Biochemist: A tyrosine sits almost at the N-terminus of this target, beside a patch of hydrophobic strand residues. The protein is large ribosomal subunit protein bL21 from an unclassified Chloroflexota bacterium, or possibly one domain of it, and the binder is a 65-residue minibinder with two helices.

Target: MYAIVESGGKQYKAVPGTTIEVDRLLIEEGAEINLDRVLLVSDGEEVQVGTPTVDGTTVKATVVEHFKGRKIIVFKYKAKERYRRKQGHRQQYTRLQIDEISVK

Starting binder: GEESEEEEAEEIASDLRVIRKILKVLARQMAEGGDDNPETIEQLFRLLQFILQELIDLLAEAEDQ

Backbone model:
Amino acid sequence: MYAIVESGGKQYKAVPGTTIEVDRLLIEEGAEINLDRVLLVSDGEEVQVGTPTVDGTTVKATVVEHFKGRKIIVFKYKAKERYRRKQGHRQQYTRLQIDEISVK
Amino acid sequence: GEESEEEEAEEIASDLRVIRKILKVLARQMAEGGDDNPETIEQLFRLLQFILQELIDLLAEAEDQ
Repeated sequence: MYAIVESGGKQYKAVPGTTIEVDRLLIEEGAEINLDRVLLVSDGEEVQVGTPTVDGTTVKATVVEHFKGRKIIVFKYKAKERYRRKQGHRQQYTRLQIDEISVK
Repeated sequence: GEESEEEEAEEIASDLRVIRKILKVLARQMAEGGDDNPETIEQLFRLLQFILQELIDLLAEAEDQ
């Protein structure tokens, strides 16, 4: 059984007992939250598809930690320029422990 | 192992069933026409893209075995 949830305009597969890494949420470590933007639920036999969300369904999760991803180089190139501009960026993430999918 | 390959095949089959369901719902939403809910249509396309990408990744791993 799993659900697909939306966070920050992105989709994630939520399986009870696993973790997902979403774009940073302003929620403290150890907090329990409900992800209520559930787009799809599959129990292996039946699939419920949201229009836009699956009503009466929530995904219970716990904030494990916040972290930064790999450093990426944002490279901007200008033709005929003798220098190149580099910008370092590390996307911030929140790791969520998926505890339970509640379907009413 | 060969048991791993059977599990990947079932995951592929499961993703195909999900894609079929998404397409059915999308087709119904578009056919009913009188619903001015572009958010629903957009979300269904995003959901389809998500599952399709998962399927593409599974197929790529299956070919490597």

Structural biologist: Every structure and outcome here is computed, and none has experimental confirmation. Swaps always refer to the binder, and each mutant is compared with the parent sequence, meaning the best design so far.

Biochemist: Take E39K, R46K and I51F, all in helix 2. E39 forms a salt bridge with target R37, R46 grazes target E6, G9 and Q11, and I51 rests on target I4. Is predicted binding up, down or flat?

Structural biologist: Flat, so the parent stays. The salt bridge goes, K46 lies against target Q11, and F51 covers target Y2, I4 and L40. These changes may be minor, or they may cancel.

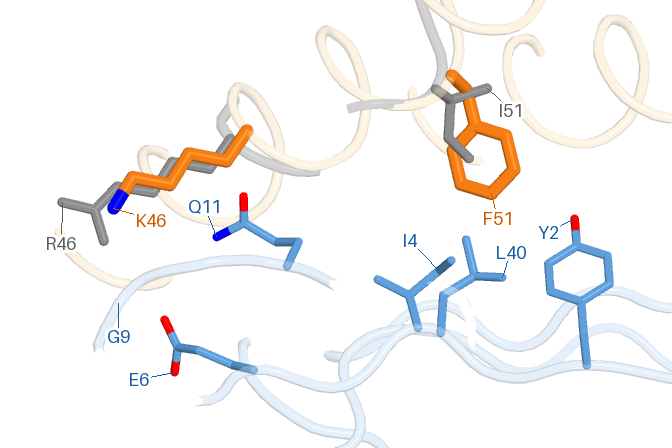
I51F and R46K near target Y2, I4, Q11 and L40, with old side chains gray, new ones orange and target residues blue. Here and below, any dashes link polar atoms that lie close in one sampled model; the text goes by what most predictions agree on, which may be fewer bonds.

Biochemist: Now V18I, V25N and E39L. In helix 1, V18 touches target L40 and V47, and V25 touches target V49. E39 has its salt bridge. Do the swaps help or harm?

Structural biologist: They harm predicted binding badly, leaving no reliable placement for the binder. Polar asparagine may suit target V49 poorly, or isoleucine may crowd position 18, but neither is tested alone.

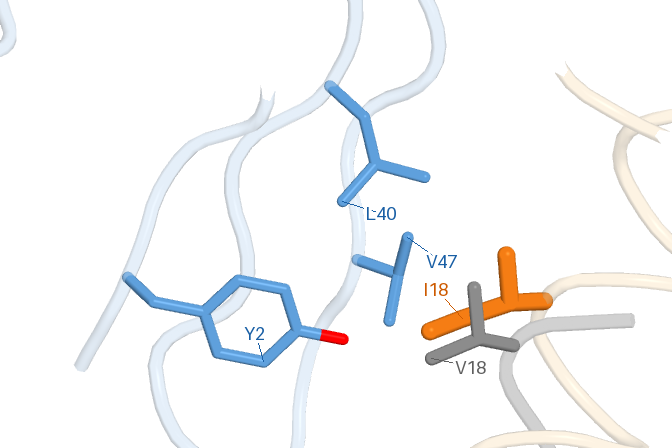
V18I with target Y2, L40 and V47.

Biochemist: In helix 2, T40 meets target T51, Q43 meets target P52, L44 brushes target V49 and G50, and E54 pairs with target K13. Are T40V, Q43S, L44E and E54I an improvement or a liability?

Structural biologist: A predicted liability. V40 and S43 keep their partners, but E44 and I54 find none. The binder shifts: its V18 and K21 lose target V47, and K21 also loses V49, while its I22 and Q29 pick up those two valines. Losing the charge pair with target K13 plausibly contributes.

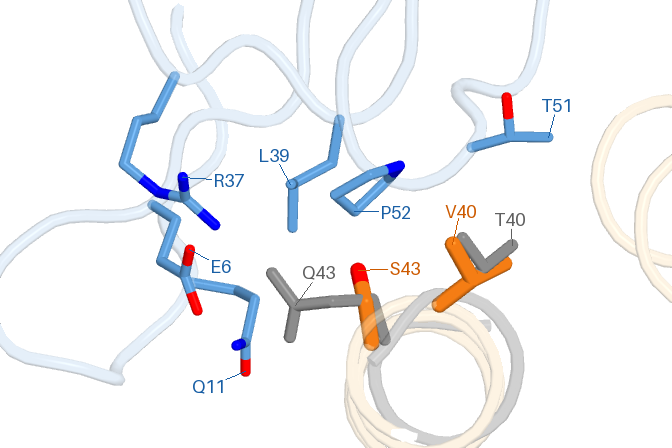
Q43S and T40V with target R37, L39, T51 and P52.

Biochemist: I56 in helix 2 has no lasting contact with the target. Should I worry about I56A?

Structural biologist: No, it seems to leave predicted binding alone. Alanine makes no contact either and suits a helix. The parent is unchanged.

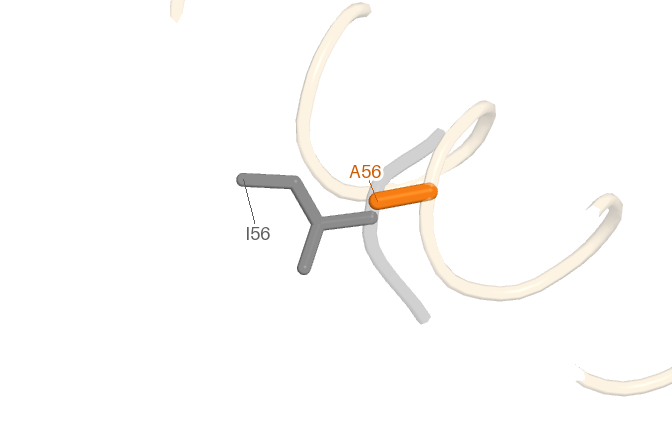
I56A, with no target residue close enough to draw.

Biochemist: E39R alone reverses the charge that pairs with target R37. Is binding tighter or looser?

Structural biologist: Neither; it is modelled to bind about as well. R39 has no stable partner. Together with the E39K mutant, this suggests the salt bridge is dispensable, perhaps because water competes well for those charges.

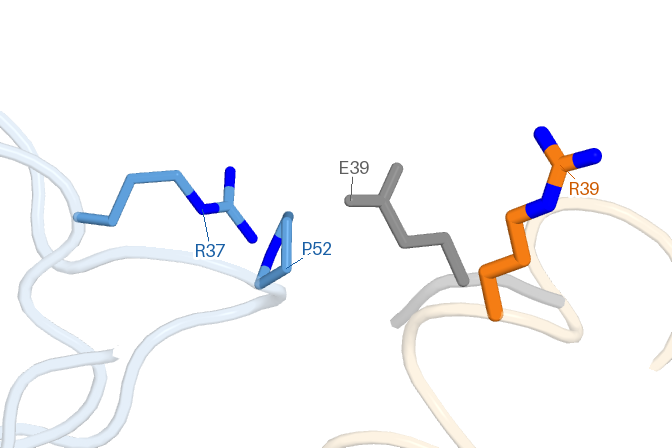
E39R with target R37 and P52.

Biochemist: Consider S14E, L16Q, T40L and I51M. S14 and L16 in helix 1 don't engage the target, while T40 touches target T51 and I51 touches target I4. Is affinity expected to increase?

Structural biologist: Yes, an increase is expected, and this becomes the parent sequence. E14 hydrogen-bonds to target S42, the binder's L40 spans target T51 and P52, and its Q43 gains a hydrogen bond to the backbone of that proline. M51 stays on target I4, and Q16 touches nothing. Longer side chains at 14 and 40 probably extend the interface, though the four swaps share the credit.

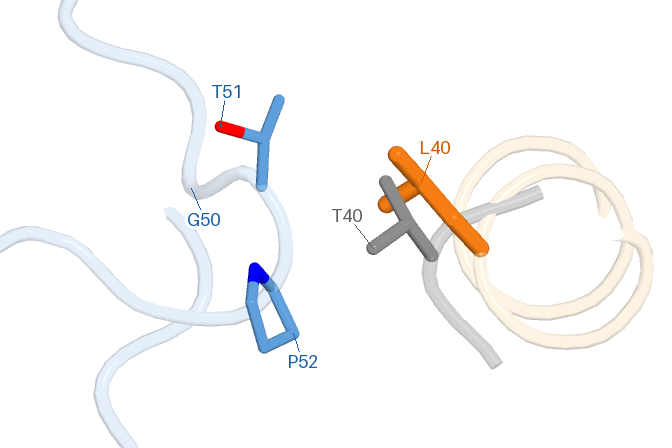
T40L with target G50, T51 and P52.

Biochemist: Next come V18G, Q43R, R46E and L47I. V18 sits on target L40 and V47, Q43 holds target P52, R46 skims target Q11, and L47 nestles against target I4, L39 and L40. Up, down or flat?

Structural biologist: Sharply down in the prediction. G18 hardly reaches the target, I47 keeps only target L39, and E46 lands near the like charge of target E6. New salt bridges, from R43 to target E6 and from binder D15 to target K13, don't compensate. Thinner hydrophobic packing and charge repulsion are both plausible causes.

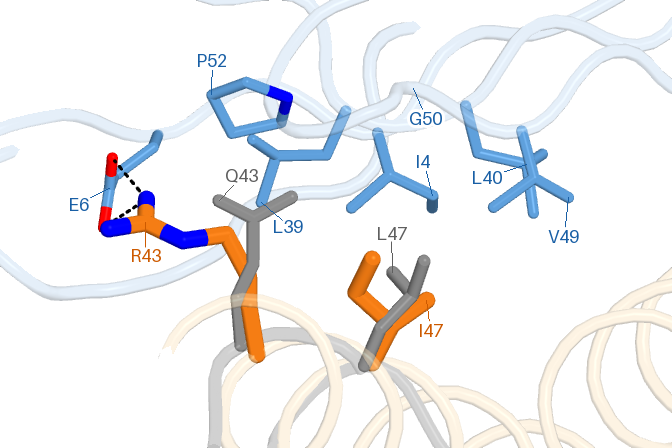
Q43R and L47I with target I4, E6, L39, L40 and P52.

Biochemist: What about E10A, V18S and E54D? E10 in helix 1 has no partner, V18 lies on target L40 and V47, and E54 bridges to target K13. Help or harm?

Structural biologist: They are predicted to help, and all three enter the parent sequence. S18 keeps both contacts and adds a hydrogen bond to target Y2. D54 keeps the salt bridge and also packs against that lysine. A10 makes no contact, but binder E14 now settles onto target S42 and G44, bonding to the glycine's backbone. Shorter side chains may permit a closer fit, with serine suiting the border between tyrosine hydroxyl and hydrophobic patch. No swap is isolated, though.

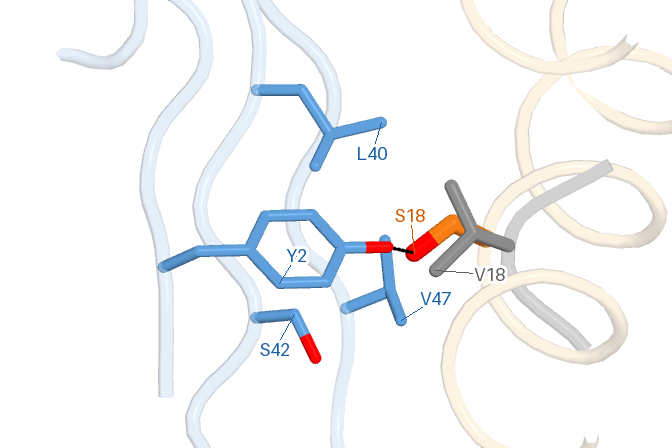
V18S with target Y2, L40, S42 and V47.

Biochemist: S4, early in helix 1, is out of contact with the target. Is S4T an improvement or a liability?

Structural biologist: Neither; it is computed to be neutral and isn't kept. T4 stays clear of the target too.

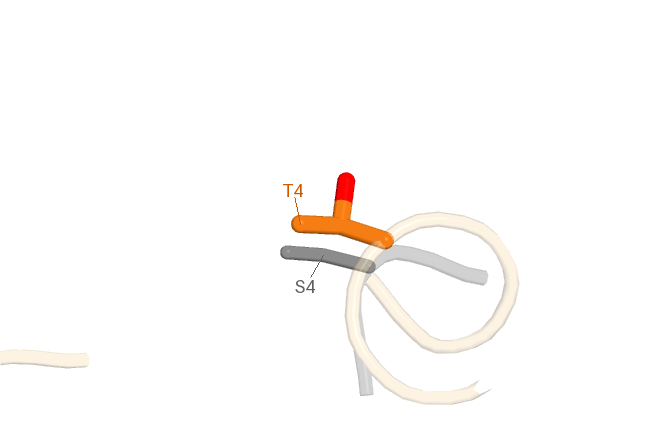
S4T, with no target residue near enough to show.

Biochemist: E14F, R17Y and I22Y put three rings on helix 1. E14 touches target Y2 and bonds to target S42 and G44, R17 bonds to the G44 backbone and lies against target E45, and I22 touches target L40. Should I be concerned?

Structural biologist: Yes, binding is predicted to worsen greatly, and no trustworthy complex emerges. Phenylalanine cannot replace the glutamate's hydrogen bonds, and three bulky rings may be too much for this face.

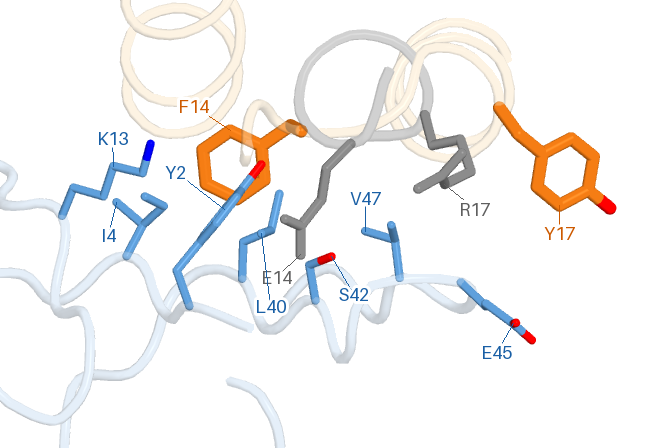
E14F and R17Y with target Y2, S42, E45 and V47.

Biochemist: R46 makes only glancing contact with target E6 and Q11. With R46E alone, is binding tighter or looser?

Structural biologist: Far looser, by prediction, with no dependable binding position. Repulsion from target E6 is the likely reason. That fits the earlier mutant carrying R46E, and the tolerance of positively charged lysine here. Even a residue with little contact can be restricted by nearby charge.

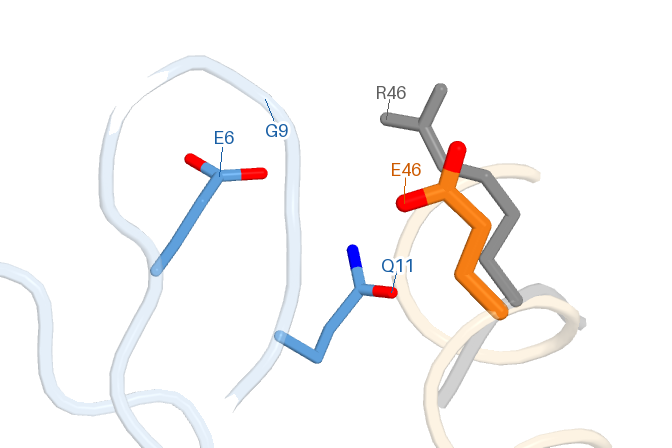
R46E with target E6, G9 and Q11.

Biochemist: Take R17N, L40A, L47P and F50Q. R17 holds the target G44 backbone, binder L40 touches target T51, L47 covers target I4, L39 and L40, and F50 lies across target I4, Q11, Y12 and K13. Is higher affinity expected?

Structural biologist: No, a large decrease is expected, and the binder's placement becomes uncertain. Proline probably disrupts helix 2, while alanine and glutamine remove hydrophobic surface. Their separate costs are unknown.

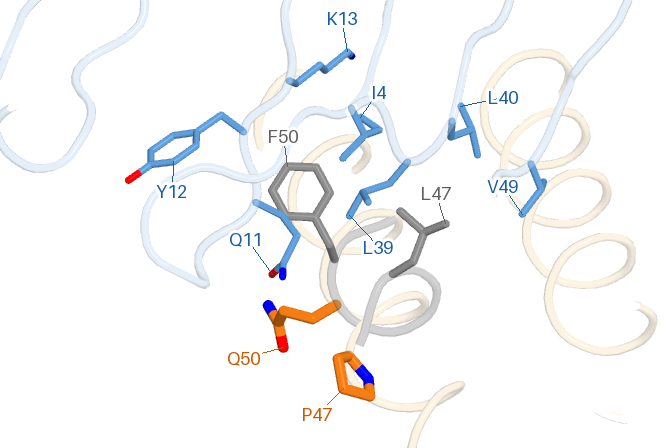
L47P and F50Q with target I4, Q11, Y12, K13, L39 and L40.

Biochemist: D54 packs and pairs with target K13. Does D54R send binding up, down or leave it flat?

Structural biologist: Predicted binding goes far down. The binder adopts a different orientation, where R54 has no consistent partner. Replacing attraction to the lysine with repulsion is the likely cause. Unlike position 39, this one does not tolerate charge reversal.

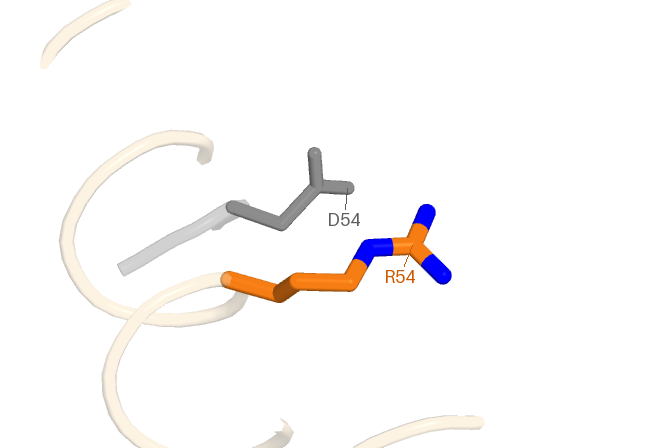
D54R, with no target residue within drawing range.

Biochemist: Now K21D, L40E, F50M and D54E. K21 in helix 1 lies on target V47 and V49, binder L40 on target T51, and F50 on target I4 and Q11 through K13, while D54 pairs with that lysine. Do they help or harm?

Structural biologist: They do heavy predicted harm, with no convincing docked arrangement. Glutamate at 54 served in earlier parents, so I suspect the others more. Aspartate lacks the long aliphatic stem that lysine lays over the valines, E40 puts charge at a packing site, and methionine lacks the ring's broad face.

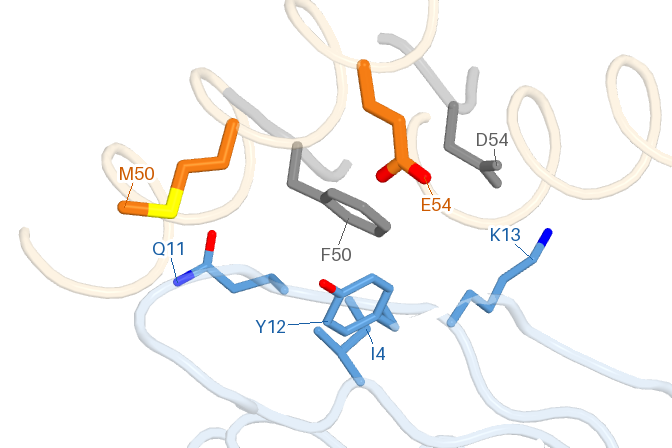
F50M and D54E with target I4, Q11, Y12 and K13.

Biochemist: R17 bonds to target G44, R46 is near target E6, and L47 sits on the target's hydrophobic patch. Are R17K, R46L and L47R an improvement or a liability?

Structural biologist: A severe predicted liability; the binder cannot be placed with confidence. Arginine against target I4, L39 and L40 would probably bury a charge, and L46 also gives up the attraction to target E6. This mutant can't separate those effects.

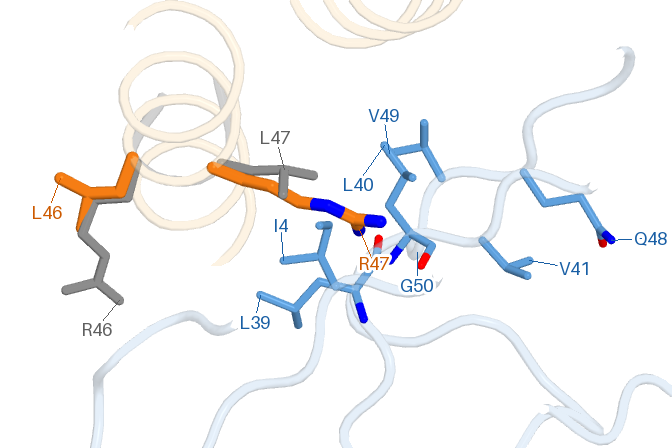
L47R and R46L with target I4, L39, L40 and V49.

Biochemist: E2, at the start of helix 1, has no regular target contact. Is E2P cause for worry?

Structural biologist: No, it is predicted to enhance binding, and it joins the parent sequence. P2 doesn't engage the target either, so contacts don't explain the gain. Proline is often comfortable at the beginning of a helix, but any such benefit here is a guess.

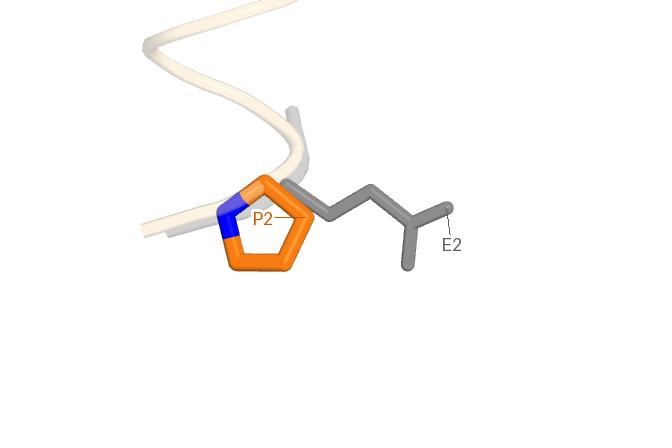
E2P, with no target residue close enough to appear.

Biochemist: Consider E14D, K21F, L44Q and D54S. E14 bonds to target S42 and G44, K21 covers target V47 and V49, L44 brushes target V49 and G50, and D54 pairs with target K13. Tighter or looser?

Structural biologist: Much looser in the model. D14 only grazes target Y2 and G44, F21 keeps just target V47, and S54 loses the salt bridge. Binder D15 also loses a hydrogen bond to target Y2, and S18 leaves target V47. Q44 gains a bond to the target G50 backbone and R17 reaches target V47, but losing polar anchors on both helices probably outweighs that.

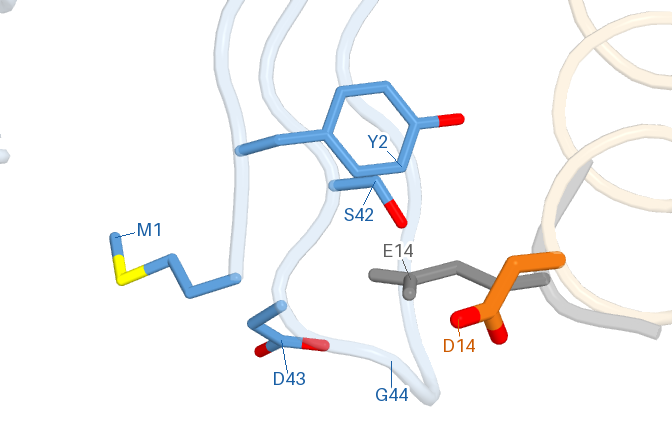
E14D with target Y2, S42, D43 and G44.

Biochemist: L23 in helix 1, and A60 and E63 in helix 2, have no sustained target contacts. Are L23Q, A60R and E63A expected to raise affinity?

Structural biologist: No change is expected, and the parent stays. The replacements also remain off the interface, which likely explains the indifference.

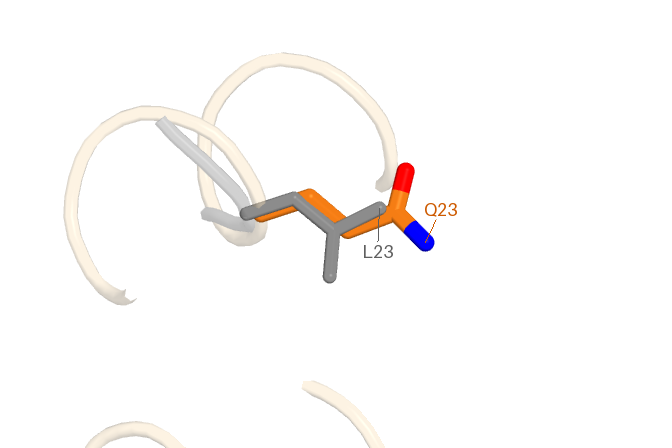
L23Q, with no target residue near enough to draw.

Biochemist: Which design comes out best overall?

Structural biologist: The one carrying E2P, E10A, S14E, L16Q, V18S, T40L, I51M and E54D. It is predicted to bind far better than the start, with a confidently modelled interface.

Best binder: GPESEEEEAAEIAEDQRSIRKILKVLARQMAEGGDDNPELIEQLFRLLQFMLQDLIDLLAEAEDQ

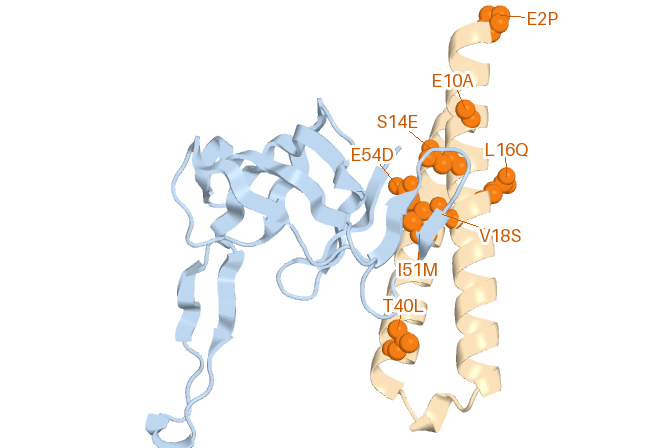
The whole final complex, with the target pale blue, the binder pale orange and side chains that differ from the start as orange spheres.

Biochemist: So what does this target want from a binder?

Structural biologist: The predictions favor a hydrophobic center with polar anchors around it. Binder L47, F50 and M51 cover the strand surface around target I4, while I22, V25 and the stem of K21 cover target L40, V47 and V49. Binder L40 and Q43 hold the loop at target T51 and P52.

On helix 1, they favor a long acid at 14 reaching target S42 and G44, arginine at 17 for the G44 backbone, and D15 and a small serine at 18 bonding to target Y2. Most of these preferences come from combined swaps, so they are tentative. Single swaps give firmer evidence on charge: the models favor keeping 46 positive, where arginine ends up bridging to target E6, and 54 acidic, opposite target K13. Position 39 accepts either charge.

Avoid reversing the charge at 46 or 54. Less certainly, avoid proline or charge at 47, losing the ring at 50, and crowding helix 1 with aromatics.